User: What is the target, and where does the binder sit?

Model: The target is an IS116/IS110/IS902 transposase C-terminal domain-containing protein from Bacillota, possibly just one domain of it. The site is mostly helical, with hydrophobic side chains interspersed with charged ones. All structures and binding outcomes here are computed, not measured.

User: The target sequence is: MGKNKGYHQSETKAKQIYALAQEGIPTLSSSTPSTKMLVLEAVRVLSEIDRTLSMILSQMQELASSLKEYNVVRNMPGVGDTLAPRLIAEIGDLKRFYNKKALIAYTGIDSPPFESGQFVANKRRISKRGSSLLRKTGYEIMKCIKSAKPKDDPIFLYMLKKEAEGKPKKVAKIAALNKFLRIYYARVKEVYNT

The starting 79-residue minibinder is: MSVREKIQVLHALYQFIFRLLRSKPIKDLMKALAKRAIANGADEDELDYDFDNDNDDDAVAFMRRAFRKLLEKFFPELA

Predicted starting complex, target first:
């Protein structure tokens, strides 16, 4: 499901945008100058957005690489240089979490259903927007781990154990994310405890 | 501004731009284009796209490639 989603989404999105543009100018033919100008303007806007996003991601990665935890975080399975800056930004300074349980509570994955619950779980109100982004990034990391099948990796093995117990694949990934965040907390805390 | 604060600002800007791209007006435009394409004989299987898809990593690049293919079909002199 996740593997097909990446490849299928790219080709399907291209076909859909192609079809959508043919309809979006219902009073215009392809030879009409105003239709030509509208399509050109759309491509120009999308090109500028793409360039801006690439620049932002590049700057985030450069800055994140200067942090003491960067190498430990980027080397965790499923993370790499692409997701490390986002994960670091979404977790922030680890000191804001008193312990592993606080980070997990912030993420909102330790009580079912995590999608519908509102958490006032620790001494401060949890920002639903911030924890939502972390859940999304965390789930993406779990999909990367499942795809890469890292040998002897405790997070991957835990994910497989949950699947073998009959859990749905999404539930198994959320359980693995819980384990991932506990390991993240421990490793990053160790970097800053010396 | 500290390194962490700079990263937080950039991350917020990154997320704002992605939210803009997934806004209702842009989604409505994409749906309207799909509906017209079906009316003009487009393959319905090509419109089996889940607009609720949360994969944002290459969404802009995907849309740029698709619009470029559209340019090539309708305005080959600009492609």
């Amino acid at each position: 499901m996740g593997k097909n989603k990446g490849y299928h989404q790219s080709e399907t999105k291209a076909k859909q945008i192609y079809a959508l543009a043919q309809e979006g100018i219902p009073t215009l033919s392809s030879s009409t100058p105003s239709t030509k100008m509208l399509v050109l303007e759309a491509v120009r806007v999308l090109s500028e957005i793409d360039r801006t996003l690439s620049m932002i991601l590049s700057q985030m990665q450069e800055l994140a690489s200067s942090l003491k935890e960067y190498n430990v975080v980027r080397n965790m399975p499923g993370v790499g240089d692409t997701l490390a800056p986002r994960l670091i930004a979404e977790i922030g300074d680890l000191k804001r979490f008193y312990n592993k349980k606080a980070l997990i509570a912030y993420t909102g994955i330790d009580s079912p259903p995590f999608e519908s619950g509102q958490f006032v779980a620790n001494k401060r109100r949890i920002s639903k927007r911030g924890s939502s982004l972390l859940r999304k990034t965390g789930y993406e990391i779990m999909k990367c781990i499942k795809s890469a099948k890292p040998k002897d990796d405790p997070i991957f093995l835990y994910m497989l154990k949950k699947e073998a117990e009959g859990k749905p694949k999404k539930v198994a990934k959320i359980a693995a994310l819980n384990k991932f965040l506990r390991i993240y907390y421990a490793r990053v805390k160790e970097v800053y405890n010396t | 501004m500290s390194v962490r604060e700079k990263i937080q600002v950039l991350h917020a800007l990154y997320q704002f731009i992605f939210r803009l791209l997934r806004s209702k007006p842009i989604k409505d435009l994409m749906k309207a284009l799909a509906k017209r394409a079906i009316a003009n004989g487009a393959d319905e299987d090509e419109l089996d796209y889940d607009f609720d898809n949360d994969n944002d990593d290459d969404a802009v690049a995907f849309m740029r490639r698709a619009f470029r293919k559209l340019l090539e079909k309708f305005f080959p002199e600009l492609a």

Each round mutates the running best binder, initially this one. True or false: p.Tyr14Leu strengthens binding.

Model: True, predicted binding improves greatly. In binder helix 1, tyrosine lies against target Leu53, Ile56 and Leu57. Leucine keeps the latter two and reaches target Met60 and Arg86. The pose shifts, and binder Phe18 also meets target Arg86. Shedding the bulky ring probably lets the helix settle better. The mutation is carried forward.

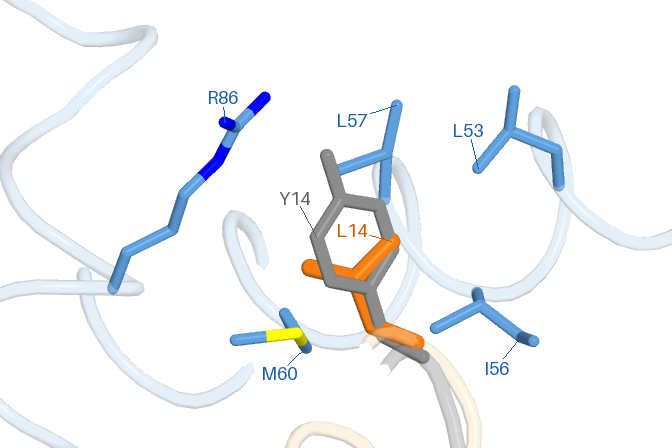
Binder p.Tyr14Leu, old side chain gray and new orange, with target Leu53, Ile56, Leu57, Met60 and Arg86 in blue. Here and below, any dashes link polar atoms that lie close in one sampled model; a bond that most other predictions lack is treated as absent in the text.

User: In which direction do p.Gln15Arg and p.Asp54Trp together push binding?

Model: Downward, in the prediction. Arginine in helix 1 touches target Leu133, as glutamine does. In a binder loop, Asp54's backbone hydrogen bond to target Lys136 disappears, and tryptophan finds no lasting partner. The pose shifts, separating binder Phe18 from target Arg86. Neither mutation can be blamed alone, and both are dropped.

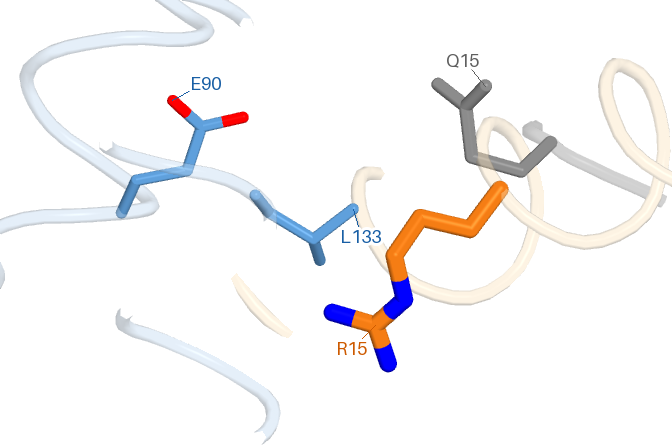
Binder p.Gln15Arg with target Glu90 and Leu133.

User: Does p.Ala66Leu reduce the binder's hold on the target?

Model: No, the predicted hold becomes firmer. Neither residue at this helix 3 position steadily touches the target, so contacts don't explain the gain. Leucine might improve the binder's internal packing. It joins the running best.

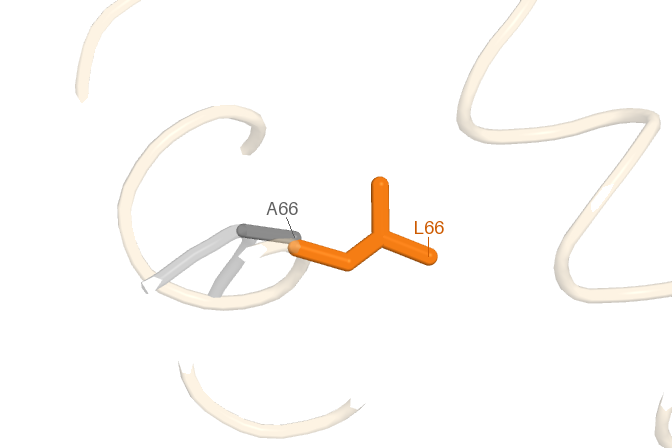
Binder p.Ala66Leu, with no target residue near enough to draw.

User: How does p.Leu20Ile affect the bound state?

Model: Its modelled stability is about the same. Leucine in helix 1 rests against target Ile49, whereas isoleucine, branching nearer the backbone, only grazes it. That looser contact seems to cost little. Leucine stays.

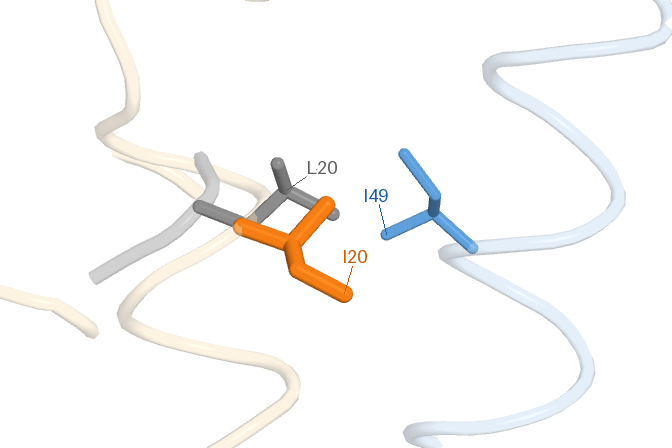
Binder p.Leu20Ile with target Ile49.

User: Does p.Glu77Leu help or hurt?

Model: Neither, by prediction. This loop glutamate only brushes target Lys36, and leucine makes no consistent contact, so there is apparently little to lose. The running best stands.

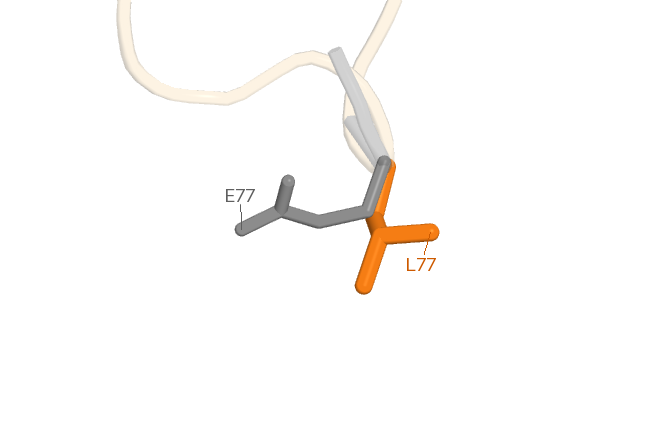
Binder p.Glu77Leu, the old binder overlaid on the new pose, with no target residue near enough to draw.

User: Which binds more tightly, the running best or a variant with p.Leu14Ala and p.Leu70Tyr?

Model: Neither; they are predicted to be about equivalent. Alanine only skims target Ile56, Leu57 and Met60, where leucine nestles, and loses target Arg86. In helix 3, tyrosine keeps the contact with target Val43 and adds Val39. It may offset alanine's losses, or avoiding bulk at binder position 14 may matter more than filling the space. Neither mutation is kept.

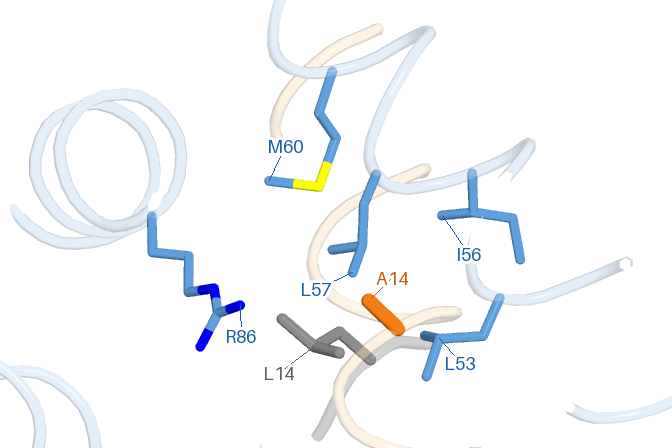
Binder p.Leu14Ala with target Leu53, Ile56, Leu57, Met60 and Arg86.

User: True or false: p.Phe18Val strengthens binding.

Model: False; predicted binding gets much weaker. The helix 1 phenylalanine lies against target Arg86, while valine scarcely reaches target Leu53. Binder Leu14 also loses target Met60 and Arg86. An aromatic ring offers arginine a broad surface, and valine is probably too short to replace it. Phenylalanine stays.

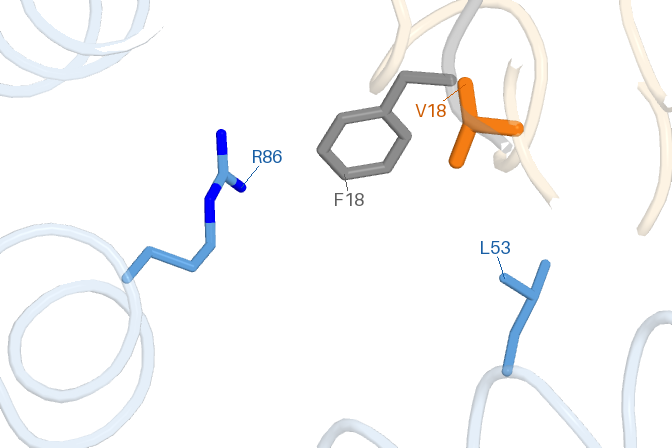
Binder p.Phe18Val with target Leu53 and Arg86.

User: Which way do p.Asp54Gln and p.Phe75Met push binding?

Model: Nowhere; predicted binding stays put. Both sit in binder loops. At position 54, either residue only brushes target Lys136. Phenylalanine covers target Lys36, Val39 and Leu40, whereas methionine keeps just Leu40. A new hydrogen bond from binder Asn40 to target Ser30 may compensate. Neither mutation is retained.

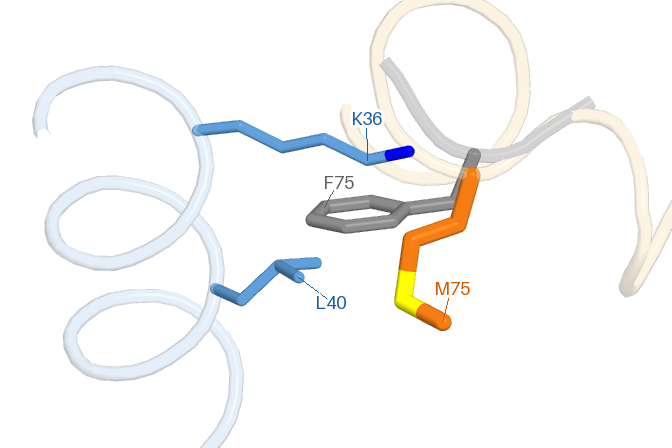
Binder p.Phe75Met, the old binder overlaid on the new pose, with target Lys36 and Leu40.

User: Do p.Leu13Gln and p.Phe67Ile loosen the binder's hold?

Model: No, the predicted hold becomes firmer. Position 13 in helix 1 grazes target Ile56 either way. In helix 3, isoleucine trades phenylalanine's contacts with target Val43 and Ser47 for hydrophobic Leu46. Binder Phe16, Leu29 and Asn40 gain contacts with target Tyr7, Ile17 and Ser30, respectively, although a salt bridge to target Lys136 and a hydrogen bond to target Ser54 vanish. Broader packing may outweigh those losses, but neither mutation can be credited alone. Both are carried forward.

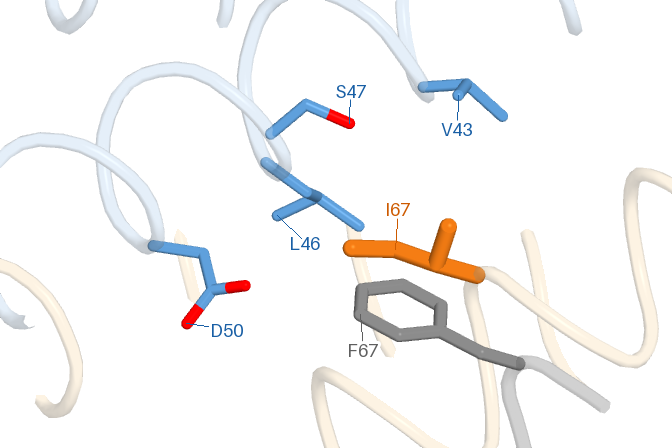
Binder p.Phe67Ile with target Val43, Leu46, Ser47 and Asp50.

User: On this running best, what does p.Leu20Ile do to the bound state?

Model: Its computed stability is essentially unaltered. Leucine now touches target Glu11 and Ile49, while isoleucine has only a glancing contact with Ile49. A salt bridge appears between binder Asp58 and target Lys143, perhaps balancing that. Leucine again stays.

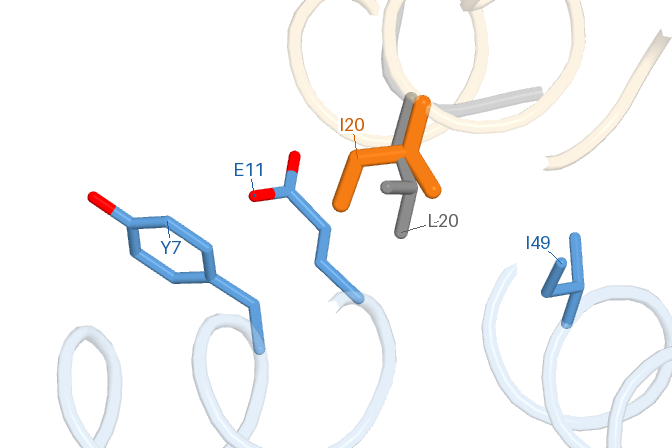
Binder p.Leu20Ile with target Tyr7, Glu11 and Ile49.

User: Does p.Ile17Leu help or hurt?

Model: Neither, as modelled. In helix 1, leucine keeps isoleucine's contacts with target Thr52 and Leu53 and adds Ile56, while binder Val60 loses target Leu53. These equally sized hydrophobic residues seem interchangeable here. Isoleucine remains.

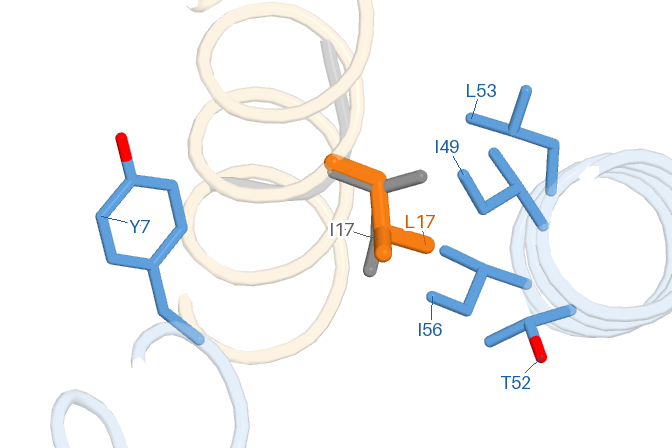
Binder p.Ile17Leu with target Tyr7, Ile49, Thr52, Leu53 and Ile56.

User: Which binds more tightly, the p.Ile17Val variant or the running best?

Model: Neither; their predicted binding looks equivalent. The shorter valine gives up target Thr52 but keeps Leu53. All three residues tried here reach that target leucine, which may be enough. The running best is unchanged.

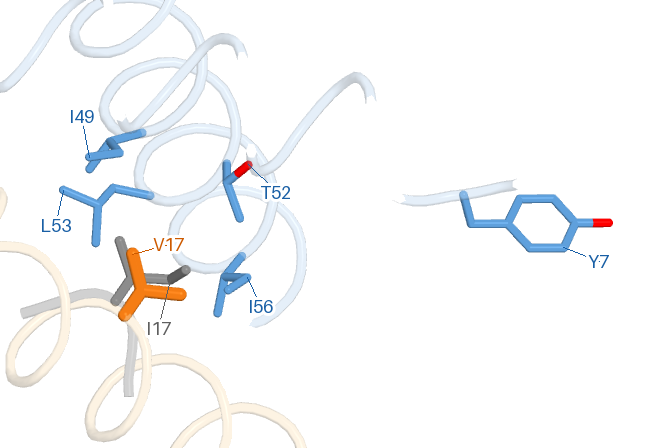
Binder p.Ile17Val with target Tyr7, Ile49, Thr52, Leu53 and Ile56.

User: True or false: p.Leu71Lys strengthens binding.

Model: False; predicted binding is essentially unchanged. Leucine in helix 3 leans on target Val43, which lysine hardly touches, and binder Phe74 loses its backbone hydrogen bond to target Lys36. The position may be exposed enough to leave the charge in water. The mutation is dropped.

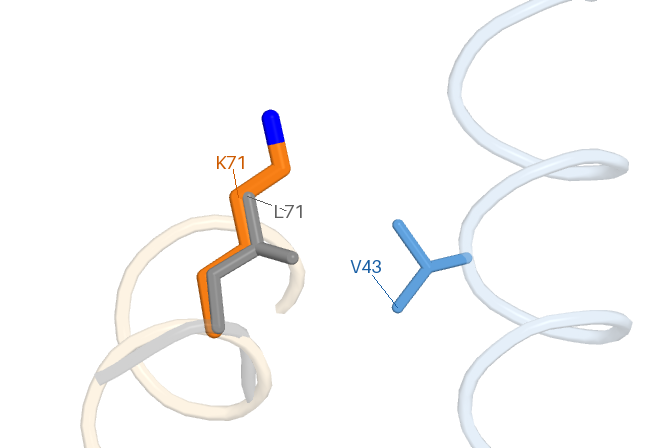
Binder p.Leu71Lys with target Val43.

User: In which direction does p.Gln15Tyr push binding?

Model: Nowhere, according to the prediction. Tyrosine preserves glutamine's contact with target Leu133 and hydrogen bonds to target Arg86 and Glu90. However, binder Leu20 and Val60 lose target Ile49 and Leu53, respectively. The new bonds may merely repay lost packing and displaced water. Glutamine stays.

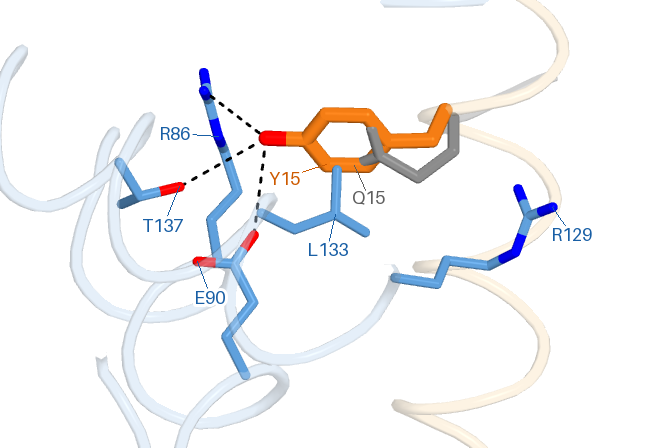
Binder p.Gln15Tyr with target Arg86, Glu90, Arg129, Leu133 and Thr137.

User: Does p.Phe18Asp reduce the binder's hold?

Model: Yes, the predicted hold is reduced. Phenylalanine now spans target Leu53 and Arg86, while aspartate finds no stable partner, despite a charge opposite to arginine's. Binder Asp57 also loses its salt bridge to target Arg86. As with valine, the likely problem is losing a large packing surface. Phenylalanine is retained.

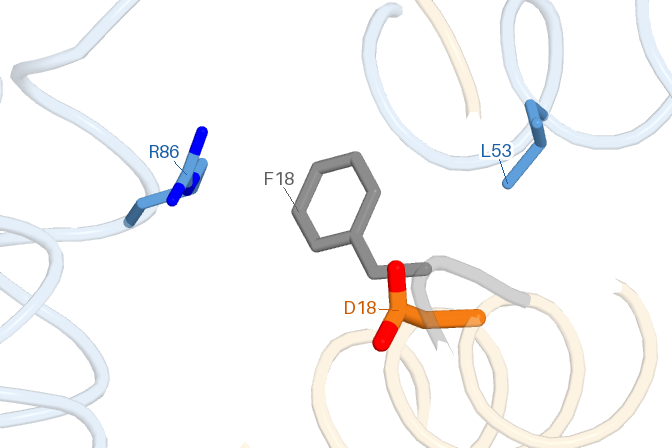
Binder p.Phe18Asp with target Leu53 and Arg86.

User: How would you characterise the impact of p.Arg19Gln on the bound state?

Model: Its predicted stability is unaltered. The helix 1 arginine sits near target Arg129, another positive charge. Glutamine removes that pairing without forming a lasting contact, and binder Phe16 loses target Tyr7. Any repulsion may be mild, or its relief offset. Arginine stays.

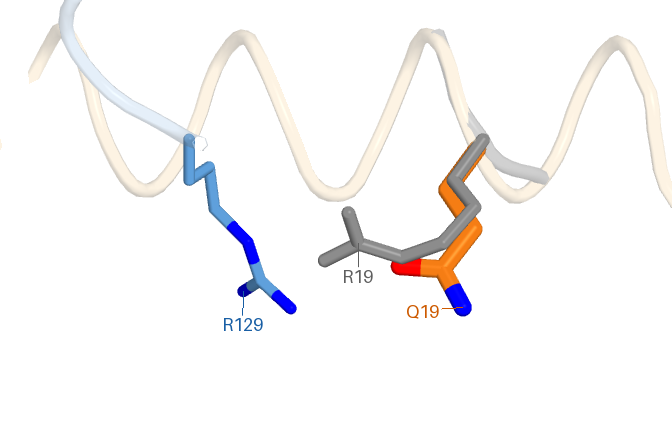
Binder p.Arg19Gln with target Arg129.

User: Does p.Leu10Lys help or hurt?

Model: Neither, in the prediction. Leucine in helix 1 contacts target Ile56, Gln59 and Met60. Lysine keeps the latter two and hydrogen bonds to target Gln59, its hydrocarbon stem plausibly standing in for leucine. The mutation is not kept.

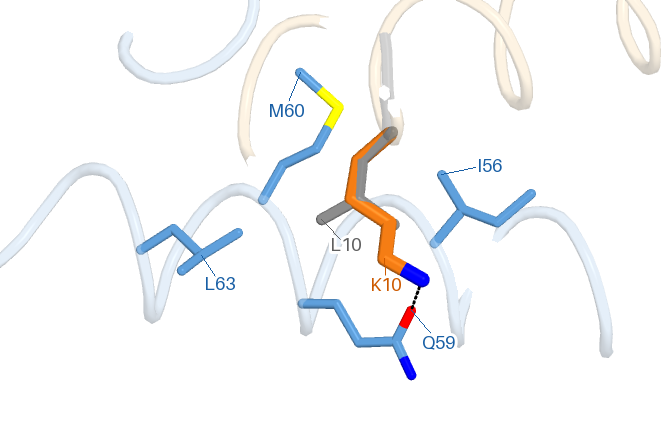
Binder p.Leu10Lys with target Ile56, Gln59, Met60 and Leu63.

User: Which design is best overall?

Model: The one carrying p.Leu13Gln, p.Tyr14Leu, p.Ala66Leu and p.Phe67Ile. It is predicted to bind far better than the start, and its interface is modelled with confidence.

Its sequence is: MSVREKIQVLHAQLQFIFRLLRSKPIKDLMKALAKRAIANGADEDELDYDFDNDNDDDAVAFMRRLIRKLLEKFFPELA

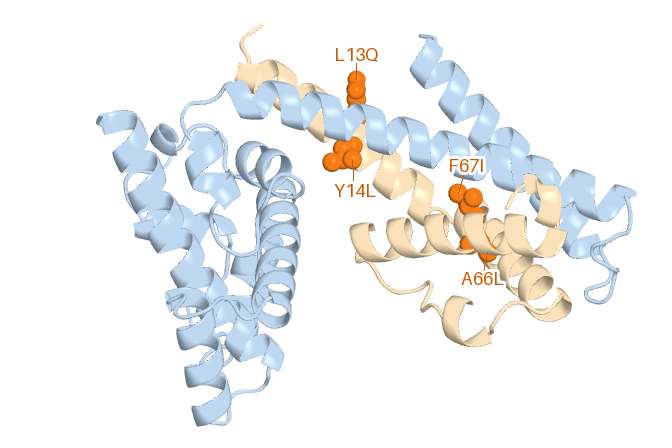
The whole final complex, target pale blue and binder pale orange, with side chains that differ from the start as orange spheres.

User: What does this target want from a binder?

Model: The predictions favor a hydrophobic face on helix 1, with binder positions 14 and 18 mattering most among those tested. They prefer leucine to tyrosine at 14, against target Leu57, Met60 and Arg86, and phenylalanine at 18, across target Leu53 and Arg86. Binder position 17 accepts isoleucine, leucine or valine. In helix 3, they favor binder Leu66, without steady target contact, and Ile67 against target Leu46, though Ile67 is tested only alongside binder Gln13.

Around this packing, binder Arg4, Asp57 and Arg64 form modelled salt bridges with target Glu69, Arg86 and Asp50, respectively, but no round mutates them. Extra hydrogen bonds from binder positions 10 and 15 bring no predicted gain. The predictions argue against tyrosine at binder position 14, short side chains such as valine or aspartate at 18, and arginine at 15 combined with tryptophan at 54.